Q: The target is the catalytic region of an integrase from Francisella.

Target sequence: MYHFEGDTIIGKDHKGAIVTMVDRASRFTILGKSLDRTANSINRILYRASNSYKILTATFDNGKEFAKHKKLTSKTGIKVFFADAYSPWQRGTNENMNRYVRQFIPKGTDFSNISHQYLRKLQIDLNNRPKKCLNYLTPNEVHFEININIESTI

Starting minibinder sequence: MSPRVRRAKKKIAQFLNAARRWATKAIKAKNEEGGEDLSIDVTAVAIIIIDAAIKTAKRMIREEPDSAGDFKKLLKKAKDLKAEVEAN

Co-folded model of the target and the binder:
């Protein structure tokens, strides 16, 4: 737990992105807005998220130069990795996440029009949806160990 | 009191205490220059934890009828805290 897989949903005219970060174990999802697609913007999103959530690692698709995470790592302990190819798990998770997010942020949306509050509300709703892969628990229930620990009997 | 009921009461109390700490952090962030976004982010964490307490209390009301009165009190406490947090 606390190992996140990152992806991006590209904005209008290939400008800006919604960054999605999904916990591999719990499917807990953190959303961030990037008005450009630079490593600095990813670092800013990760730094902001670390104020609210525990993050040990974040792995992104390798398609860009990324090097400058030393300051982020020294401040937060987060290690950022870039993979050459997605695993089957990453591909399936990304497709499901992209489908859900696109219901609320359609193709062609100008991402400058998406408020921080709207993105947090979408994140809350997403993490409260039961998932078949979690035996119909929600990402919140798994990630924060809700309901699991009161049954700590034989 | 059964061990299960004792563990559930302790867990709900732990959730509500943690949610209060996050709610305090949200108020502090809102009172600082440029802290509105941080306050929104931290409020979302508090709501997650409060909803955990609410869900646990509702489950115990359903599954432990002899202790339902106790969990109805905890449920009201959790709902009141949620309303307080959402009003900030």
């Amino acid at each position: 737990m606390y190992h996140f897989e990152g992806d991006t949903i590209i904005g209008k005219d290939h400008k800006g992105a919604i960054v999605t970060m999904v916990d591999r174990a719990s499917r807990f999802t953190i959303l961030g807005k990037s008005l450009d697609r630079t490593a600095n913007s990813i670092n800013r999103i990760l730094y902001r998220a670390s104020n609210s959530y525990k993050i040990l690692t974040a792995t992104f698709d390798n398609g860009k130069e990324f090097a400058k995470h030393k300051k982020l790592t020294s401040k937060t302990g987060i290690k950022v990795f870039f993979a050459d190819a997605y695993s089957p798990w990453q591909r399936g998770t990304n497709e499901n996440m992209n489908r859900y997010v696109r219901q609320f942020i359609p193709k062609g949306t100008d991402f400058s029009n998406i408020s921080h509050q709207y993105l947090r509300k979408l994140q809350i709703d997403l993490n409260n949806r039961p998932k078949k892969c979690l035996n119909y628990l929600t990402p919140n229930e798994v990630h924060f160990e809700i309901n699991i620990n009161i049954e700590s009997t034989i | 009191m059964s061990p299960r009921v004792r563990r559930a009461k302790k867990k709900i109390a732990q959730f509500l205490n943690a949610a209060r700490r996050w709610a305090t952090k949200a108020i502090k962030a809102k009172n600082e220059e440029g802290g509105e976004d941080l306050s929104i982010d931290v409020t979302a964490v508090a709501i997650i934890i409060i909803d955990a307490a609410i869900k646990t209390a509702k489950r115990m009301i359903r599954e432990e009828p002899d202790s339902a009165g106790d969990f109805k009190k905890l449920l009201k406490k959790a709902k009141d805290l949620k309303a307080e947090v959402e009003a900030n």

All structures and outcomes here come from computation, not from experiment.

The first trial changes the binder from A to L at position 18. What happens?

A: A18, in helix 1, has no steady contact with the target. The substitution is expected to hurt, so the starting design remains the template, meaning the best design so far. The variant cannot be placed confidently on the target; perhaps leucine crowds the binder's own fold.

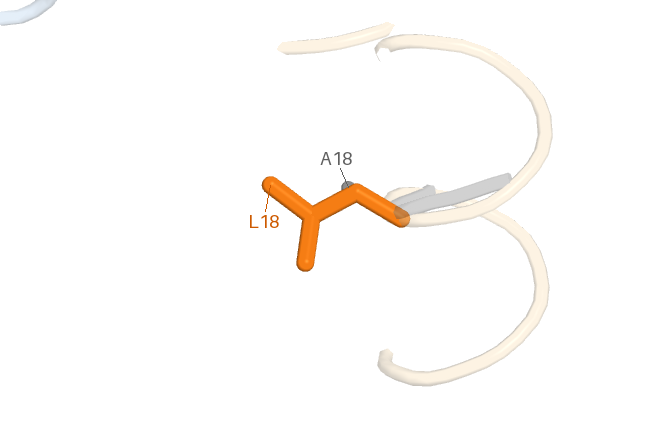
A to L at position 18, overlaid on the template's pose, with the old side chain gray and the new one orange; target residues, blue in close-ups, are too distant to appear here. In every panel, a dashed line is a polar contact in that particular model; a bond that most other predictions lack is treated as absent in the text.

Q: What about I to L at position 48?

A: I48, in helix 2, rests against the target's N140 and F144. Leucine is expected to hurt, and no reliable arrangement of the complex emerges. The two side chains are equal in size and both hydrophobic, so isoleucine's shape probably matters.

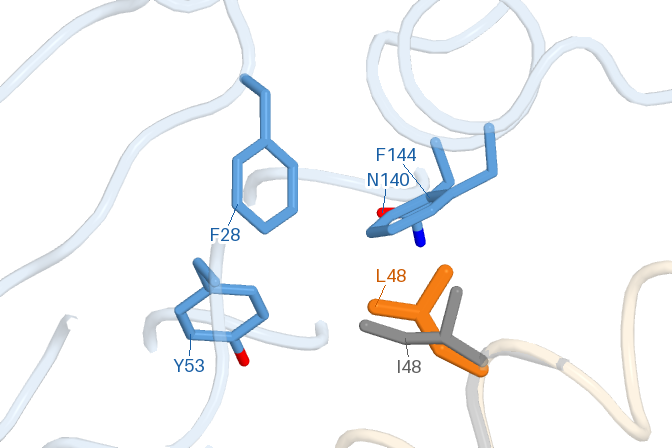
I to L at position 48, overlaid on the template's pose, with target F28, Y53, N140 and F144.

Q: And A to Y at position 44?

A: A44, in helix 2, touches the target's I124. The substitution is expected to make little difference, and the template stays. Tyrosine reaches target R120 as well as I124, but the binder shifts, which may offset the added contact.

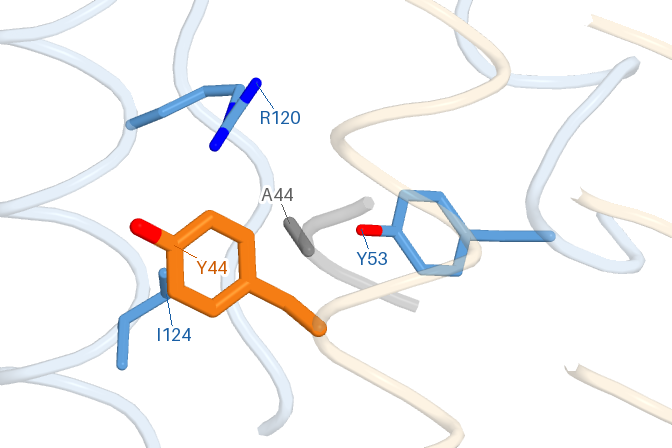
A to Y at position 44, with target Y53, R120 and I124.

Q: How does D to S at position 41 fare?

A: D41, in helix 2, lies against the target's H116, hydrogen-bonds to it and forms a salt bridge with R120. Serine is expected to hurt. The binder's placement becomes uncertain, plausibly because a short, neutral side chain cannot pair with arginine's positive charge.

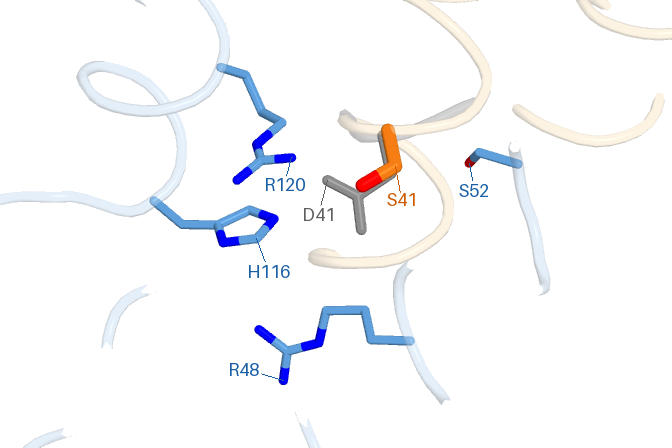
D to S at position 41, overlaid on the template's pose, with target R48, S52, H116 and R120.

Q: And D to N at position 41?

A: This replaces the same aspartate, the partner of target H116 and R120, and it too is expected to hurt. There is no dependable model of its contacts. Asparagine has nearly the shape of aspartate without the charge, which suggests that the charge counts.

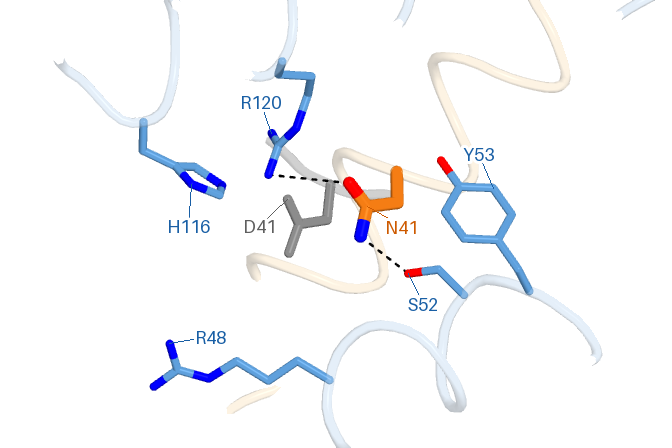
D to N at position 41, with target R48, S52, Y53, H116 and R120.

Q: What does W to F at position 22 do?

A: W22, in helix 1, leans on the target's S52. The smaller ring is expected to hurt, and it leaves the docking in doubt. Tryptophan may fill a space that phenylalanine cannot, either against the target or within the binder.

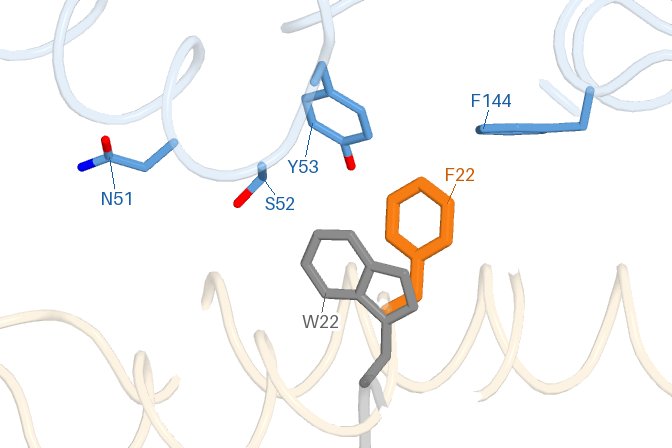
W to F at position 22, with target N51, S52, Y53 and F144.

Q: What about D to Y at position 37?

A: D37 sits early in helix 2, against the target's H116. Tyrosine there is expected to hurt. With no trustworthy pose the cause is unclear, though aspartate often stabilizes the first turn of a helix, and a bulky ring might not fit.

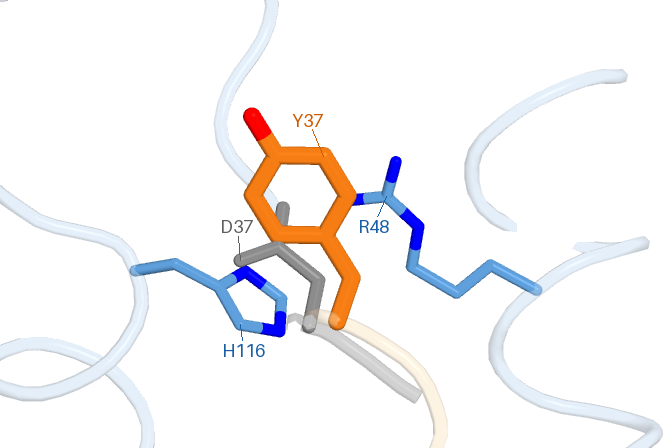
D to Y at position 37, overlaid on the template's pose, with target R48 and H116.

Q: And G to D at position 35?

A: G35 lies in the loop before helix 2 and makes no consistent target contact. This substitution is expected to help, and the variant becomes the template. D35 forms a salt bridge with the target's R48, so the gain probably comes from giving the loop a charged anchor where it had no side chain.

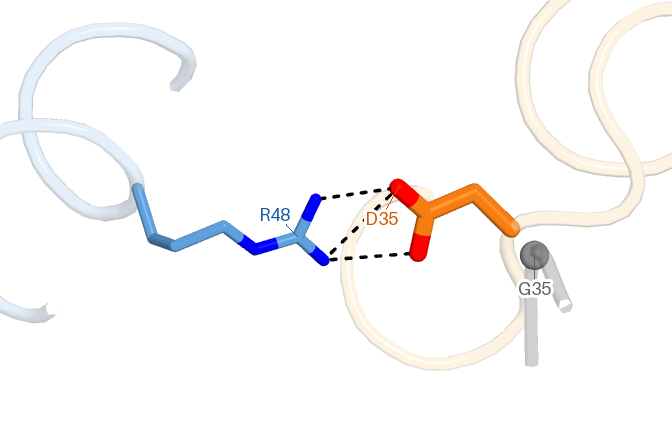
G to D at position 35, with target R48.

Q: How does D to E at position 41 fare?

A: D41 still hydrogen-bonds to target H116 and pairs with R120. Glutamate is expected to hurt badly, and the binder finds no convincing position. It keeps the charge but is one carbon longer. Taken with serine and asparagine, this suggests that the site needs both a negative charge and aspartate's short reach.

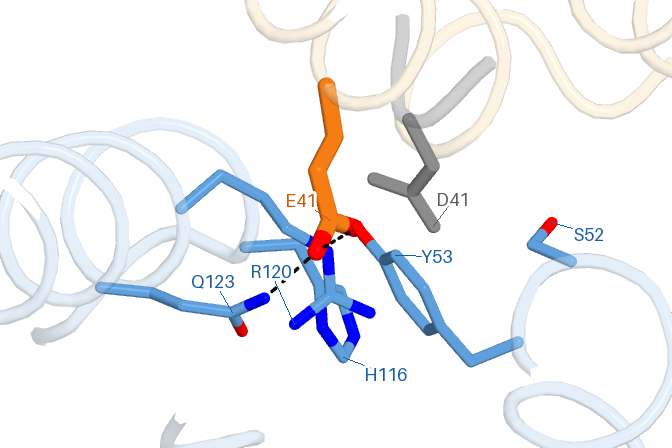
D to E at position 41, with target S52, Y53, H116, R120 and Q123.

Q: What happens with K to N at position 25?

A: K25, in helix 1, hydrogen-bonds to the backbone of the target's N51. The substitution is expected to hurt a great deal, and the modelled complex is too uncertain to read. Asparagine is shorter, uncharged and less suited to a helix, any of which could contribute.

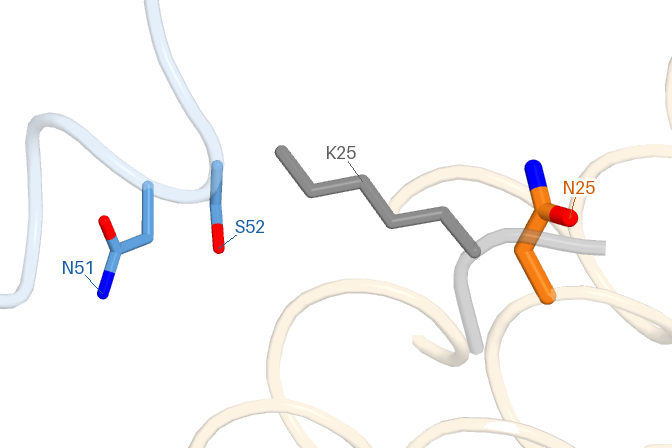
K to N at position 25, with target N51 and S52.

Q: And V to F at position 42?

A: V42, in helix 2, only grazes the target's N51 and S52. Phenylalanine is expected to help greatly, and it joins D35 in the template. Its ring settles against target N51, probably covering surface that valine can hardly reach. Elsewhere, the backbone of binder D37 gains a hydrogen bond to target H116, while binder K25 loses its bond to N51.

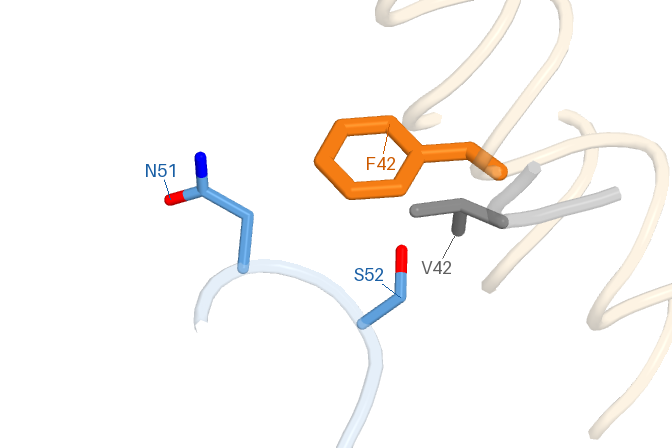
V to F at position 42, with target N51 and S52.

Q: What does A to Y at position 44 do on this template?

A: A44 now touches both R120 and I124 of the target. Tyrosine is expected neither to help nor to hurt appreciably, so alanine stays. The ring adds contact with target K121. Meanwhile target E151 loses its salt bridge with binder R59, but also its closeness to the like-charged binder E63. These changes may roughly cancel.

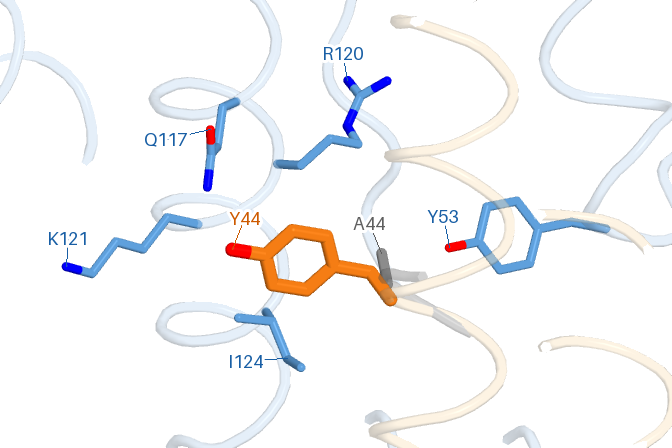
A to Y at position 44, with target Y53, Q117, R120, K121 and I124.

Q: What about K to F at position 25?

A: In this template, K25 only brushes the target's N51. Even so, phenylalanine is expected to hurt severely, and no clear binding pose results. The contacts do not explain this, since the hydrogen bond is already gone. Both replacements at this position remove a positive charge, which may be what matters.

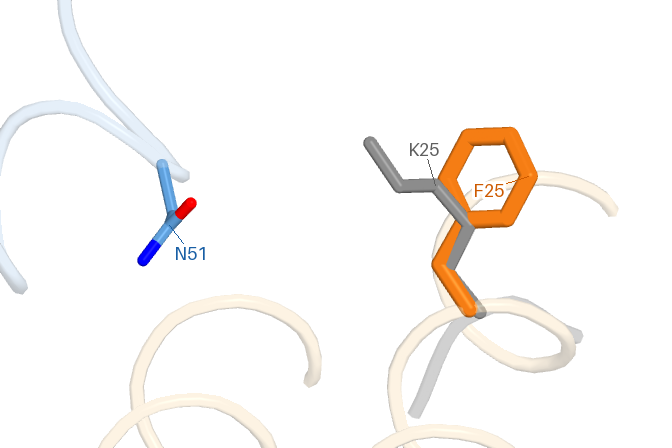
K to F at position 25, overlaid on the template's pose, with target N51.

Q: How does F to D at position 42 fare?

A: F42 lies against the target's N51, and trading it for aspartate is expected to hurt. D42 hydrogen-bonds to target S52. The binder's K25 regains its bond to N51, and its K55 and M60 meet target I148 and I150 respectively, but its V45 loses touch with S52. The new contacts apparently do not make up for the ring's packing.

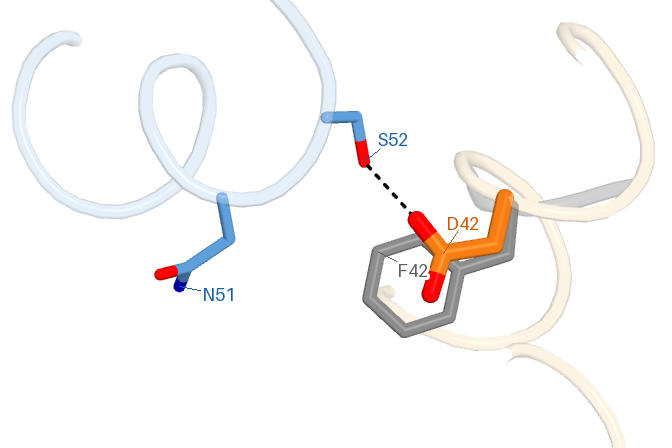
F to D at position 42, with target N51 and S52.

Q: And V to Y at position 45?

A: V45, in helix 2, nestles against the target's S52 and Y53. Tyrosine is expected to hurt substantially. The variant has no well-defined place on the target, likely because a space that suits valine cannot take a large ring.

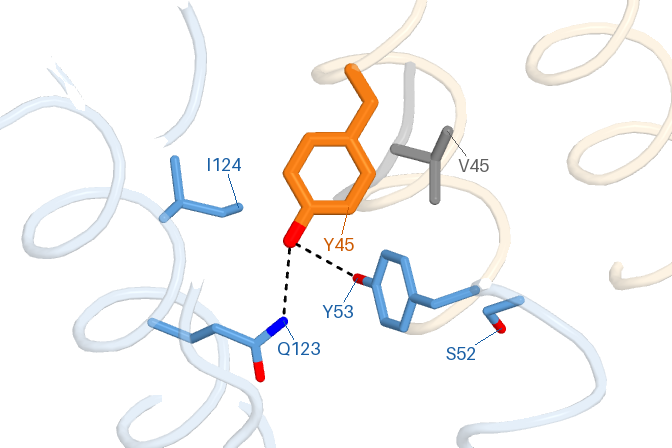
V to Y at position 45, with target S52, Y53, Q123 and I124.

Q: What happens with K to H at position 55?

A: K55, in helix 2, lies along the target's E141 and forms a salt bridge with it. Histidine is expected to help a great deal, and it enters the template. H55 hydrogen-bonds to target N128 and sits against T138 and E141.

The binder also shifts. Its K11 and D41 gain salt bridges with target E145 and R48 respectively, and its F15 meets target F144. In exchange, binder R4, R7 and A52 lose their respective contacts with target E151, S152 and I146. The compact, polar ring may suit this patch better than a long lysine, letting the whole binder seat more favorably.

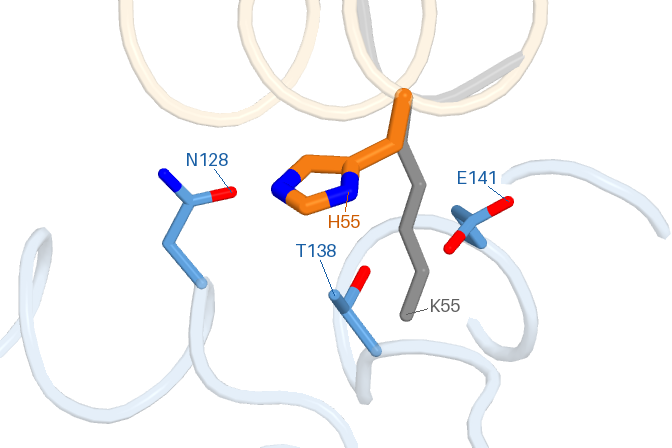
K to H at position 55, with the earlier binder overlaid on the new pose beside target N128, T138 and E141.

Q: What about F to S at position 42?

A: F42 still rests on the target's N51. Serine is expected to hurt, so the template keeps phenylalanine. S42 makes no lasting target contact. Binder I48 gains contact with target Y53, and binder D51 a hydrogen bond to target N128. However, the binder loses D35's salt bridge to R48, D37's backbone bond to H116 and L38's contact with N51. The ring may therefore help hold this end of helix 2 and its loop against the target.

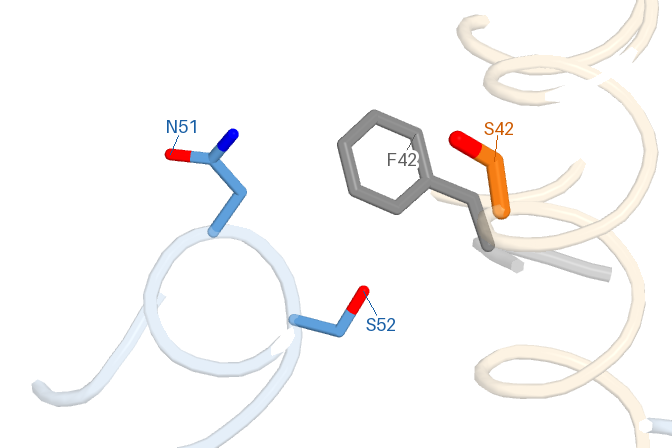
F to S at position 42, with target N51 and S52.

Q: Which design ranks best overall?

A: The one carrying G to D at position 35, V to F at position 42 and K to H at position 55. Together these are expected to help greatly relative to the start, and the interface is predicted with confidence.

Final sequence: MSPRVRRAKKKIAQFLNAARRWATKAIKAKNEEGDEDLSIDFTAVAIIIIDAAIHTAKRMIREEPDSAGDFKKLLKKAKDLKAEVEAN

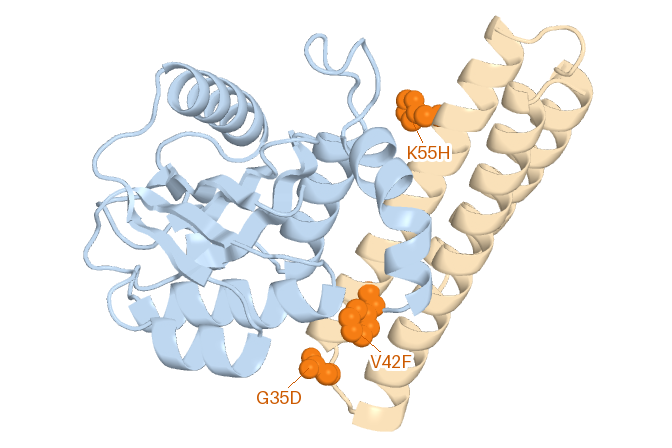
The whole final complex, with the target pale blue, the binder pale orange and the side chains that differ from the start as orange spheres.

Q: What does this target want from a binder?

A: The predictions favor an interface carried mainly by helix 2, with a hydrophobic middle and polar anchors at both ends. At one end they favor aspartates: D35 facing the target's R48, D37 beside its H116, and D41 engaging R48, H116 and R120. At the other they favor histidine at 55, against target N128, T138 and E141, with binder R59 also pairing with E141.

In between, they favor an aromatic ring at 42 over target N51, a compact valine at 45 against target S52 and Y53, and isoleucine at 48 among target F28, I124, N140 and F144. Position 44 accepts alanine or tyrosine about equally. From helix 1, K11, F15 and W22 add contacts with the target's E145, F144 and S52 respectively.

They disfavor extra bulk at binder positions 18, 37 and 45, small polar residues at 42, and replacing K25 with asparagine or phenylalanine. Even conservative substitutions are expected to hurt where the fit appears close: D to E or N at position 41, I to L at position 48 and W to F at position 22.